# Designing a minibinder against the ABC transporter domain of ABCD4

The target was the ABC transporter domain of human ABCD4, the lysosomal cobalamin transporter. The site spanned helices, a strand and loops, with nonpolar and aromatic side chains alongside several charged ones.

Target sequence: LERVSISAPSSDKPLIKDLSLKISEGQSLLITGNTGTGKTSLLRVLGGLWTSTRGSVQMLTDFGPHGVLFLPQKPFFTDGTLREQVIYPLKEVYPDSGSADDERILRFLELAGLSNLVARTEGLDQQVDWNWYDVLSPGEMQRLSFARLFYLQPKYAVLDEATSALTEEVESELYRIGQQLGMTFISVGHRQSLEKFHSLVLKLCGGGRWELMRI

The binder was a 77-residue miniprotein that met the target with two helices.

Starting sequence: GLSEREEEALEDMIDAFIYAMSLHRMLTMDILERYRERRRRGGGSEEELERRLEALRRYFIKQVIAIIKRFIRRINR

The two are predicted to dock like this:
């Protein structure tokens, strides 16, 4: 990012003004600030949905199987099996994906703390008659998002309060595993415990103001 | 204006689209890189490349439809 400004659609005043930032592999960024300071808007600019009011966003990562993945606070689920939730949507593009990968998928479900869910579905491939949004707790939804993240292993993960329904202990474990898998995080969150998984903290102070601290 | 419930549903739909777009972008680049690697080795079928890109396009359309259906269902409750 170079001198990026972001405004709310209905306002002339920027939520973030003249932000310049470079994020490299291994330099995870934690974004903090009070409600309404532009955290979500910044993540949406990074995801390409909202354009900045001024400046430019440049992605310098080489493309390949390990690009950038955005994980929202409330993830999307399909109608499919547990396997299809974890490998979503790789099987449609690469028909052999996940078909001989049970041990790996089960391991990532266990690392995400979802071994009980495997029992409830009676395995990876049992077709279930339920609505996933009705039967999963908010914490289980976020854990399943992390199982997907662990399976896909992007170089950069953009996490929009993706652990908000989890305890600090669980949150720290999920971040530690992602770090061990080689991911660089761009996170929105409010817990001080997240700082240990990030190299930079961007505090959005309101009124378009921001502070960047290296830790 | 929109109710608080309708605003929340819309925000969740926006986030789901951003997720879907990030995944689609990542997979598109993966397909292209695999094709380029095969071409460097003297192989690689353009027909296979087009088949995988079309599969991804069809699935992205399914994703978008499912996201919209979920939004409609939430605002009608």
């Amino acid at each position: 990012l170079e001198r990026v400004s972001i405004s709310a659609p209905s306002s002339d005043k920027p939520l973030i003004k003249d932000l310049s930032l470079k994020i490299s592999e291994g330099q995870s960024l934690l974004i903090t600030g009070n409600t309404g300071t532009g955290k979500t808007s910044l993540l949406r600019v990074l995801g390409g949905l909202w354009t900045s009011t001024r400046g430019s966003v440049q992605m310098l990562t080489d493309f390949g199987p390990h690009g950038v993945l955005f994980l929202p606070q409330k993830p999307f689920f399909t109608d499919g099996t547990l396997r299809e939730q974890v490998i979503y949507p790789l099987k449609e593009v690469y028909p052999d994906s996940g078909s001989a990968d049970d041990e790996r998928i089960l391991r990532f479900l266990e690392l995400a703390g979802l071994s009980n869910l495997v029992a409830r579905t009676e395995g990876l491939d049992q077709q279930v008659d339920w609505n996933w949004y009705d039967v999963l707790s908010p914490g289980e939804m976020q854990r399943l998002s992390f199982a997907r993240l662990f399976y896909l292993q992007p170089k950069y993960a953009v996490l929009d309060e993706a652990t908000s329904a989890l305890t600090e202990e669980v949150e720290s474990e999920l971040y530690r595993i992602g770090q061990q898998l080689g991911m660089t995080f761009i996170s929105v969150g409010h817990r001080q415990s997240l700082e240990k998984f990030h190299s930079l903290v961007l505090k959005l102070c309101g009124g378009g103001r921001w502070e960047l601290m290296r830790i | 204006g929109l109710s608080e419930r309708e605003e929340e549903a819309l925000e969740d739909m926006i986030d789901a689209f951003i997720y879907a777009m990030s995944l689609h972008r990542m997979l598109t680049m993966d397909i292209l890189e695999r094709y380029r690697e095969r071409r460097r080795r003297g192989g690689g079928s353009e027909e296979e490349l087009e088949r995988r890109l079309e599969a991804l396009r069809r699935y992205f359309i399914k994703q978008v439809i499912a996201i919209i259906k979920r939004f409609i269902r939430r605002i009608n409750r």

Each trial edited the incumbent, meaning the best design so far. All structures and effects on binding were computational predictions, not measurements.

## 1. Q63->M

This trial examined Q63->M, which enhanced predicted binding and was carried forward. On binder helix 2, Q63 had hydrogen-bonded to target Y88, whereas methionine packed against that residue. The gain suggested that the tyrosine was better served here by a nonpolar neighbour than by a polar partner.

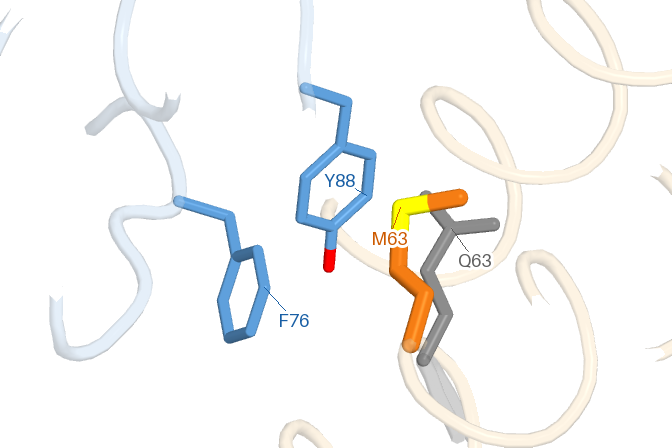
Q63->M near target F76 and Y88, with the old side chain gray, the new one orange and target residues blue. In every panel, a dashed line is a polar contact in that particular model; the text follows the consensus of the predictions, so the two can differ.

## 2. E33->S

The predicted outcome of E33->S was no real change in binding, so the incumbent stayed. E33, on helix 1, had only grazed target G64 and P65, and serine grazed P65 alone. A side chain so peripheral probably had little to contribute either way.

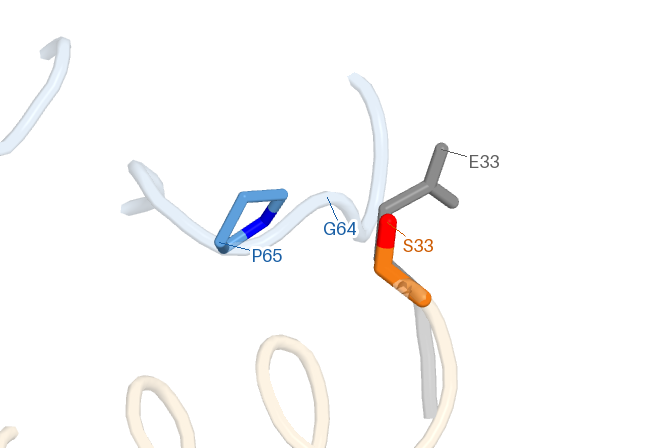
E33->S beside target G64 and P65.

## 3. M29->Q

Variant M29->Q, modelled against the target, gave about the same affinity and was not kept. On helix 1, methionine had rested against target F63, while glutamine lay against target P65. Contacts elsewhere came and went, so the exchanges may have balanced out.

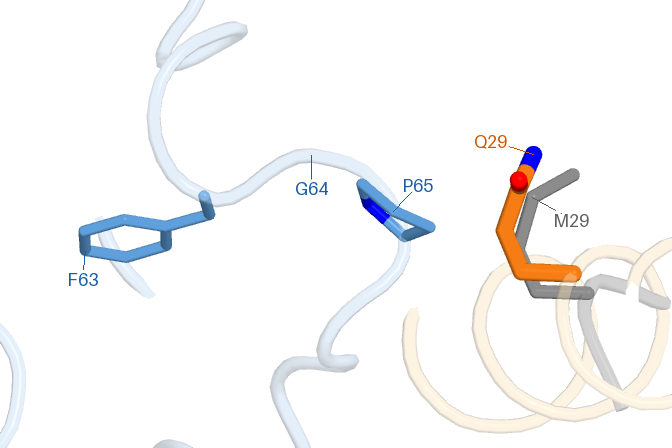
M29->Q with target F63, G64 and P65.

## 4. E11->D + D30->H + L56->M

The E11->D + D30->H + L56->M variant showed poorer predicted binding and was dropped. On helix 1, D11 preserved the salt bridge to target R44 and added a backbone hydrogen bond to it. H30 still touched target P65 but replaced the hydrogen bond to target Y94 with packing. On helix 2, M56 reached target P89 as well as V93.

Binder I31 and R34 also stopped packing against target Y94. A looser grip on that tyrosine was a plausible cause, although no single edit could be blamed.

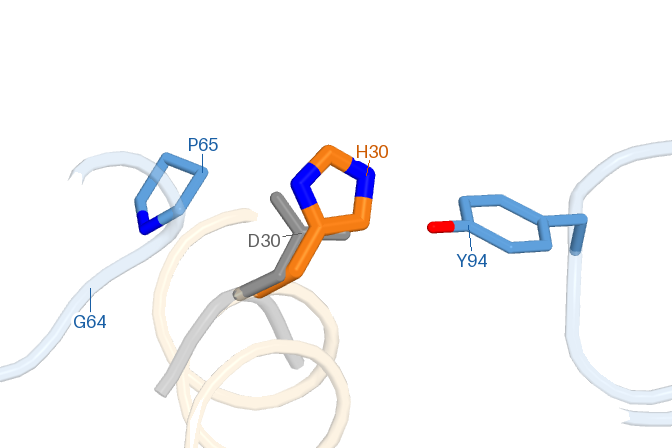
D30->H with target G64, P65 and Y94.

## 5. Y59->A

With Y59->A, the binder was predicted to hold the target more firmly, and the edit joined M63 in the incumbent. The helix 2 tyrosine had packed against target Y88 and P89. Alanine kept both contacts and added a hydrogen bond from its backbone to Y88, while binder L23 gained contact with target P89. Removing the bulky ring may have let the helices settle more snugly.

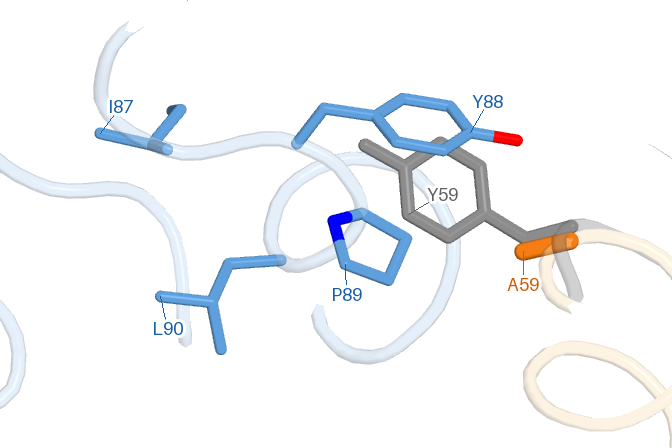
Y59->A beside target I87, Y88, P89 and L90.

## 6. M29->S

Here M29->S was examined, and computed binding was essentially unaffected, leaving the incumbent in place. In that design, M29 only brushed target D62, G64 and P65. Serine hydrogen-bonded to the backbone of target F63 and packed against F63 and G64. The added contacts brought no clear benefit, which, like the glutamine result, pointed to a tolerant position.

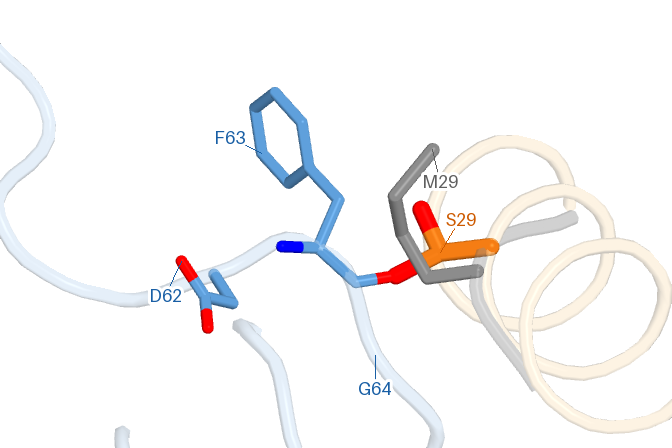
M29->S near target D62, F63 and G64.

## 7. I18->M

The outcome of I18->M was no real change in predicted binding, and the edit was set aside. I18, on helix 1, had lain against target R44, L49 and F70. The longer, more flexible methionine retained these partners and reached target G47. Isoleucine apparently covered this patch well enough already.

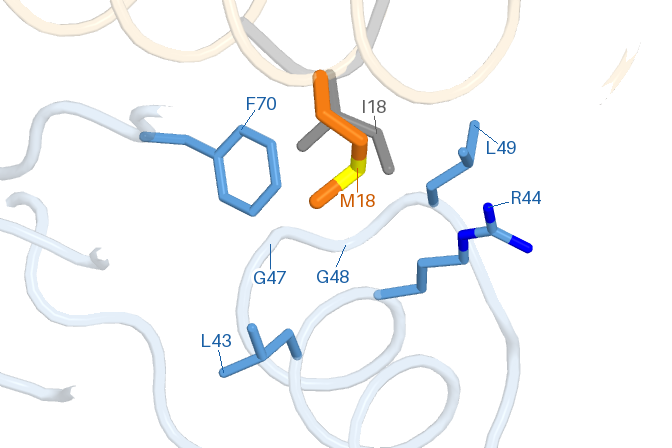
I18->M among target L43, R44, G47, G48, L49 and F70.

## 8. Y19->R

Variant Y19->R showed a large loss in predicted affinity and was discarded. Y19, on helix 1, had packed against target L69, F70 and R148. The arginine variant could not be placed reliably on the target, so its contacts were unknown. Trading an aromatic ring for a positive charge, next to nonpolar residues and another arginine, probably both spoiled packing and introduced repulsion.

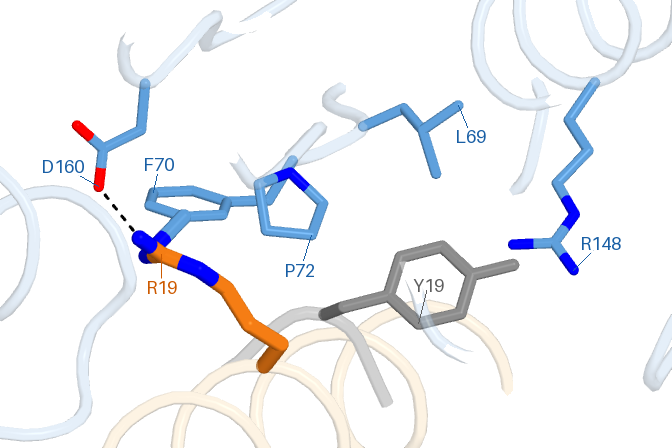
Y19->R with target L69, F70, P72, R148 and D160.

## 9. Y19->F

The Y19->F variant showed nearly unchanged binding in the model, so tyrosine stayed. Phenylalanine maintained the contacts with target L69, F70 and R148 and added target F76. Read alongside the arginine trial, this suggested that the ring mattered and the hydroxyl was dispensable.

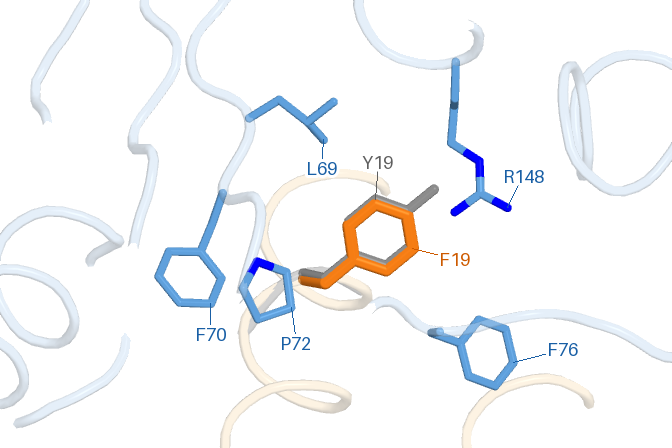
Y19->F with target L69, F70, P72, F76 and R148.

## 10. S22->T

With S22->T, the binder was expected to hold the target about as firmly, and the incumbent stood. S22, on helix 1, had touched target L69 and hydrogen-bonded to the backbone of target F70. Threonine preserved both interactions and extended the packing to target V68 and F70. The shared hydroxyl may explain why the two performed alike.

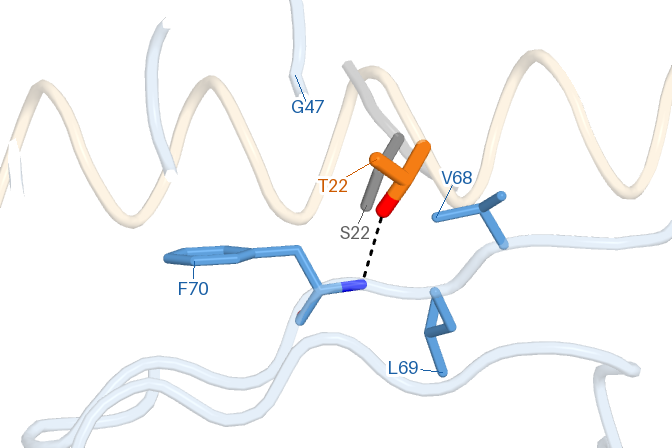
S22->T beside target G47, V68, L69 and F70.

## 11. M26->F

This trial examined M26->F, which left predicted binding much as it was and was not adopted. On helix 1, phenylalanine kept methionine's contacts with target L152 and P154 and added target G67. Among shifts elsewhere, binder D12 lost its salt bridge to target K74. The ring seemed to fit, but with rearrangements that may have offset any benefit.

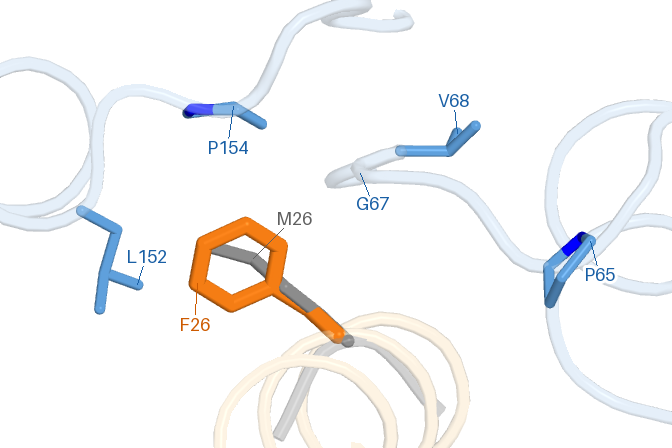
M26->F among target P65, G67, V68, L152 and P154.

## 12. I31->M

The computed outcome of I31->M was no appreciable change in binding, so isoleucine remained. I31, on helix 1, had packed against target V93 and Y94, with a hydrogen bond from its backbone to Y94. Methionine touched only V93, and binder D30 also lost its hydrogen bond to Y94. A new salt bridge between binder K62 and target E92 may have compensated, or the Y94 contacts mattered less than trial 4 had suggested.

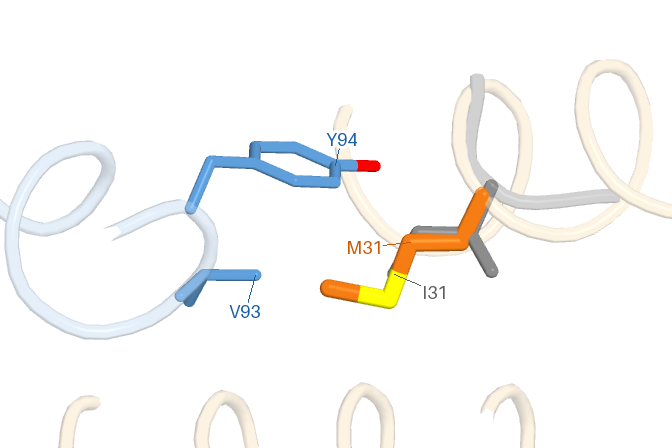
I31->M next to target V93 and Y94.

## 13. M21->Y

Variant M21->Y, modelled against the target, had similar affinity and was not retained. M21, on helix 1, had only skimmed target G48 and L49, while tyrosine made fuller contact with G48. Glycine offers a ring little surface to bury, which may be why the closer approach achieved little.

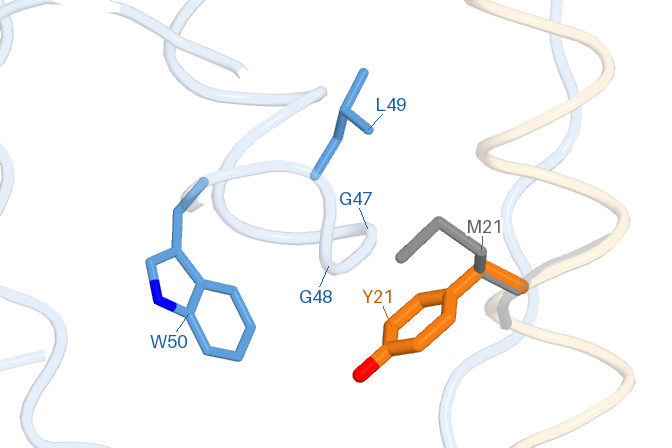
M21->Y near target G47, G48, L49 and W50.

## 14. A16->Q + I18->M + F60->Y

The A16->Q + I18->M + F60->Y variant showed essentially unchanged predicted binding and did not replace the incumbent. On helix 1, Q16 kept alanine's contact with target F76 and hydrogen-bonded to the backbone of target K74 and P75. M18 again added target G47. Position 60, on helix 2, had no consistent target contact with either ring.

Meanwhile, binder E8 and D12 lost their salt bridges to target K74, so one set of polar interactions may simply have replaced another.

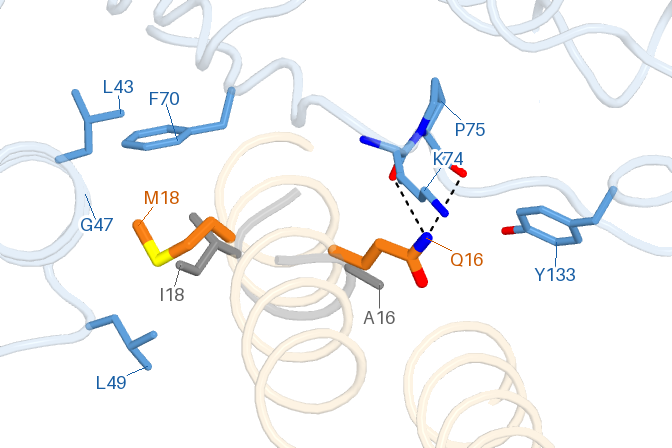
A16->Q + I18->M with target L43, G47, L49, F70, K74, P75 and Y133.

## 15. I18->Q

With I18->Q, the binder was predicted to hold the target about as firmly as before, and the edit was not kept. Like isoleucine, glutamine lay against target R44, L49 and F70, and it also hydrogen-bonded to the backbone of target L43. Covering the patch appeared to matter more than being strictly nonpolar.

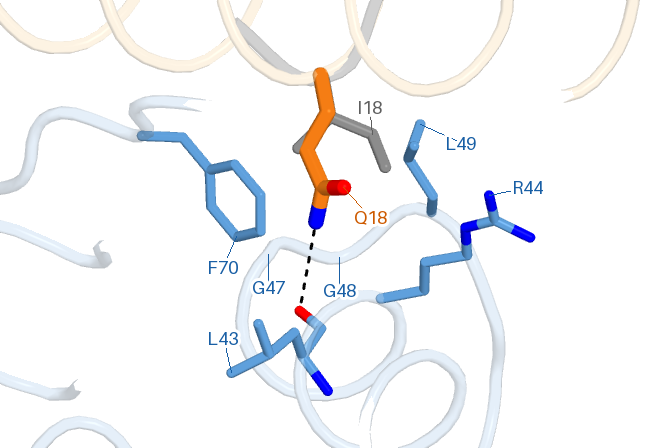
I18->Q among target L43, R44, G47, G48, L49 and F70.

## 16. D15->G + I18->M + M26->L

Here D15->G + I18->M + M26->L was examined. It enhanced predicted binding, and all three helix 1 edits were kept. D15 had formed a salt bridge with target R44 and packed against target F70 and P72, but it also sat near the like-charged target D160. Glycine gave up the bridge and most of that packing while removing the charge conflict. M18 added target G47 as before. L26 kept target L152 and exchanged target P154 for loop residues P65, H66 and G67.

Because I18->M alone had been neutral, relief of repulsion or a better fit of leucine against the loop seemed likelier explanations, but neither was tested separately.

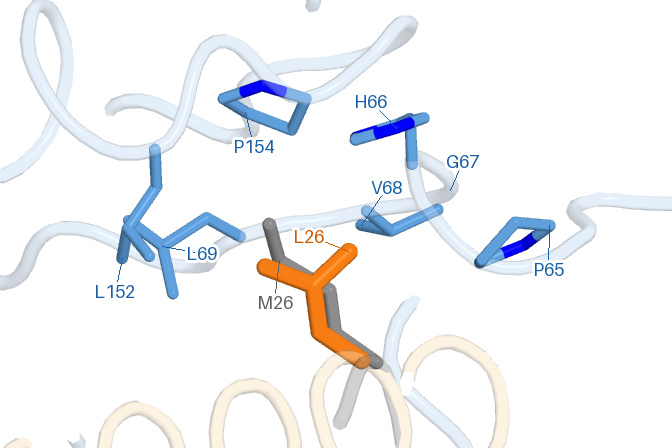
M26->L with target P65, H66, G67, V68, L69, L152 and P154.

## The best design and what the target wants

Final sequence: GLSEREEEALEDMIGAFMYAMSLHRLLTMDILERYRERRRRGGGSEEELERRLEALRRAFIKMVIAIIKRFIRRINR

The best design carried D15->G + I18->M + M26->L + Y59->A + Q63->M. It was predicted to bind far better than the start, with a confidently modelled interface.

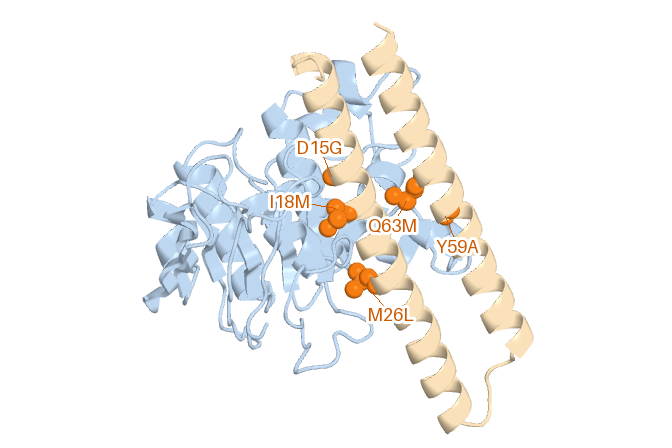
The final complex, with the target pale blue, the binder pale orange and side chains that differ from the start as orange spheres.

On helix 1, the predictions favored an aromatic ring at binder position 19, against target L69 and R148. Serine or threonine at position 22 supplied a hydrogen bond to the backbone of target F70, and isoleucine, methionine or glutamine at 18 covered target R44, L49 and F70. Glycine at 15 and leucine at 26 were favored as a set with methionine at 18. In the final model, acidic binder E8 and E11 paired with target K74 and R44, nonpolar binder L23 and L27 covered target P89, and binder D30 and I31 held target Y94.

On helix 2, the predictions favored a small residue, alanine, at 59 against target Y88 and P89, and a nonpolar one, methionine, at 63 against target F76 and Y88.

They argued most strongly against arginine at 19, and also against the combination E11->D + D30->H + L56->M. Edits at binder positions 21, 29 and 33 made little difference, and extra contacts alone often failed to improve predicted binding.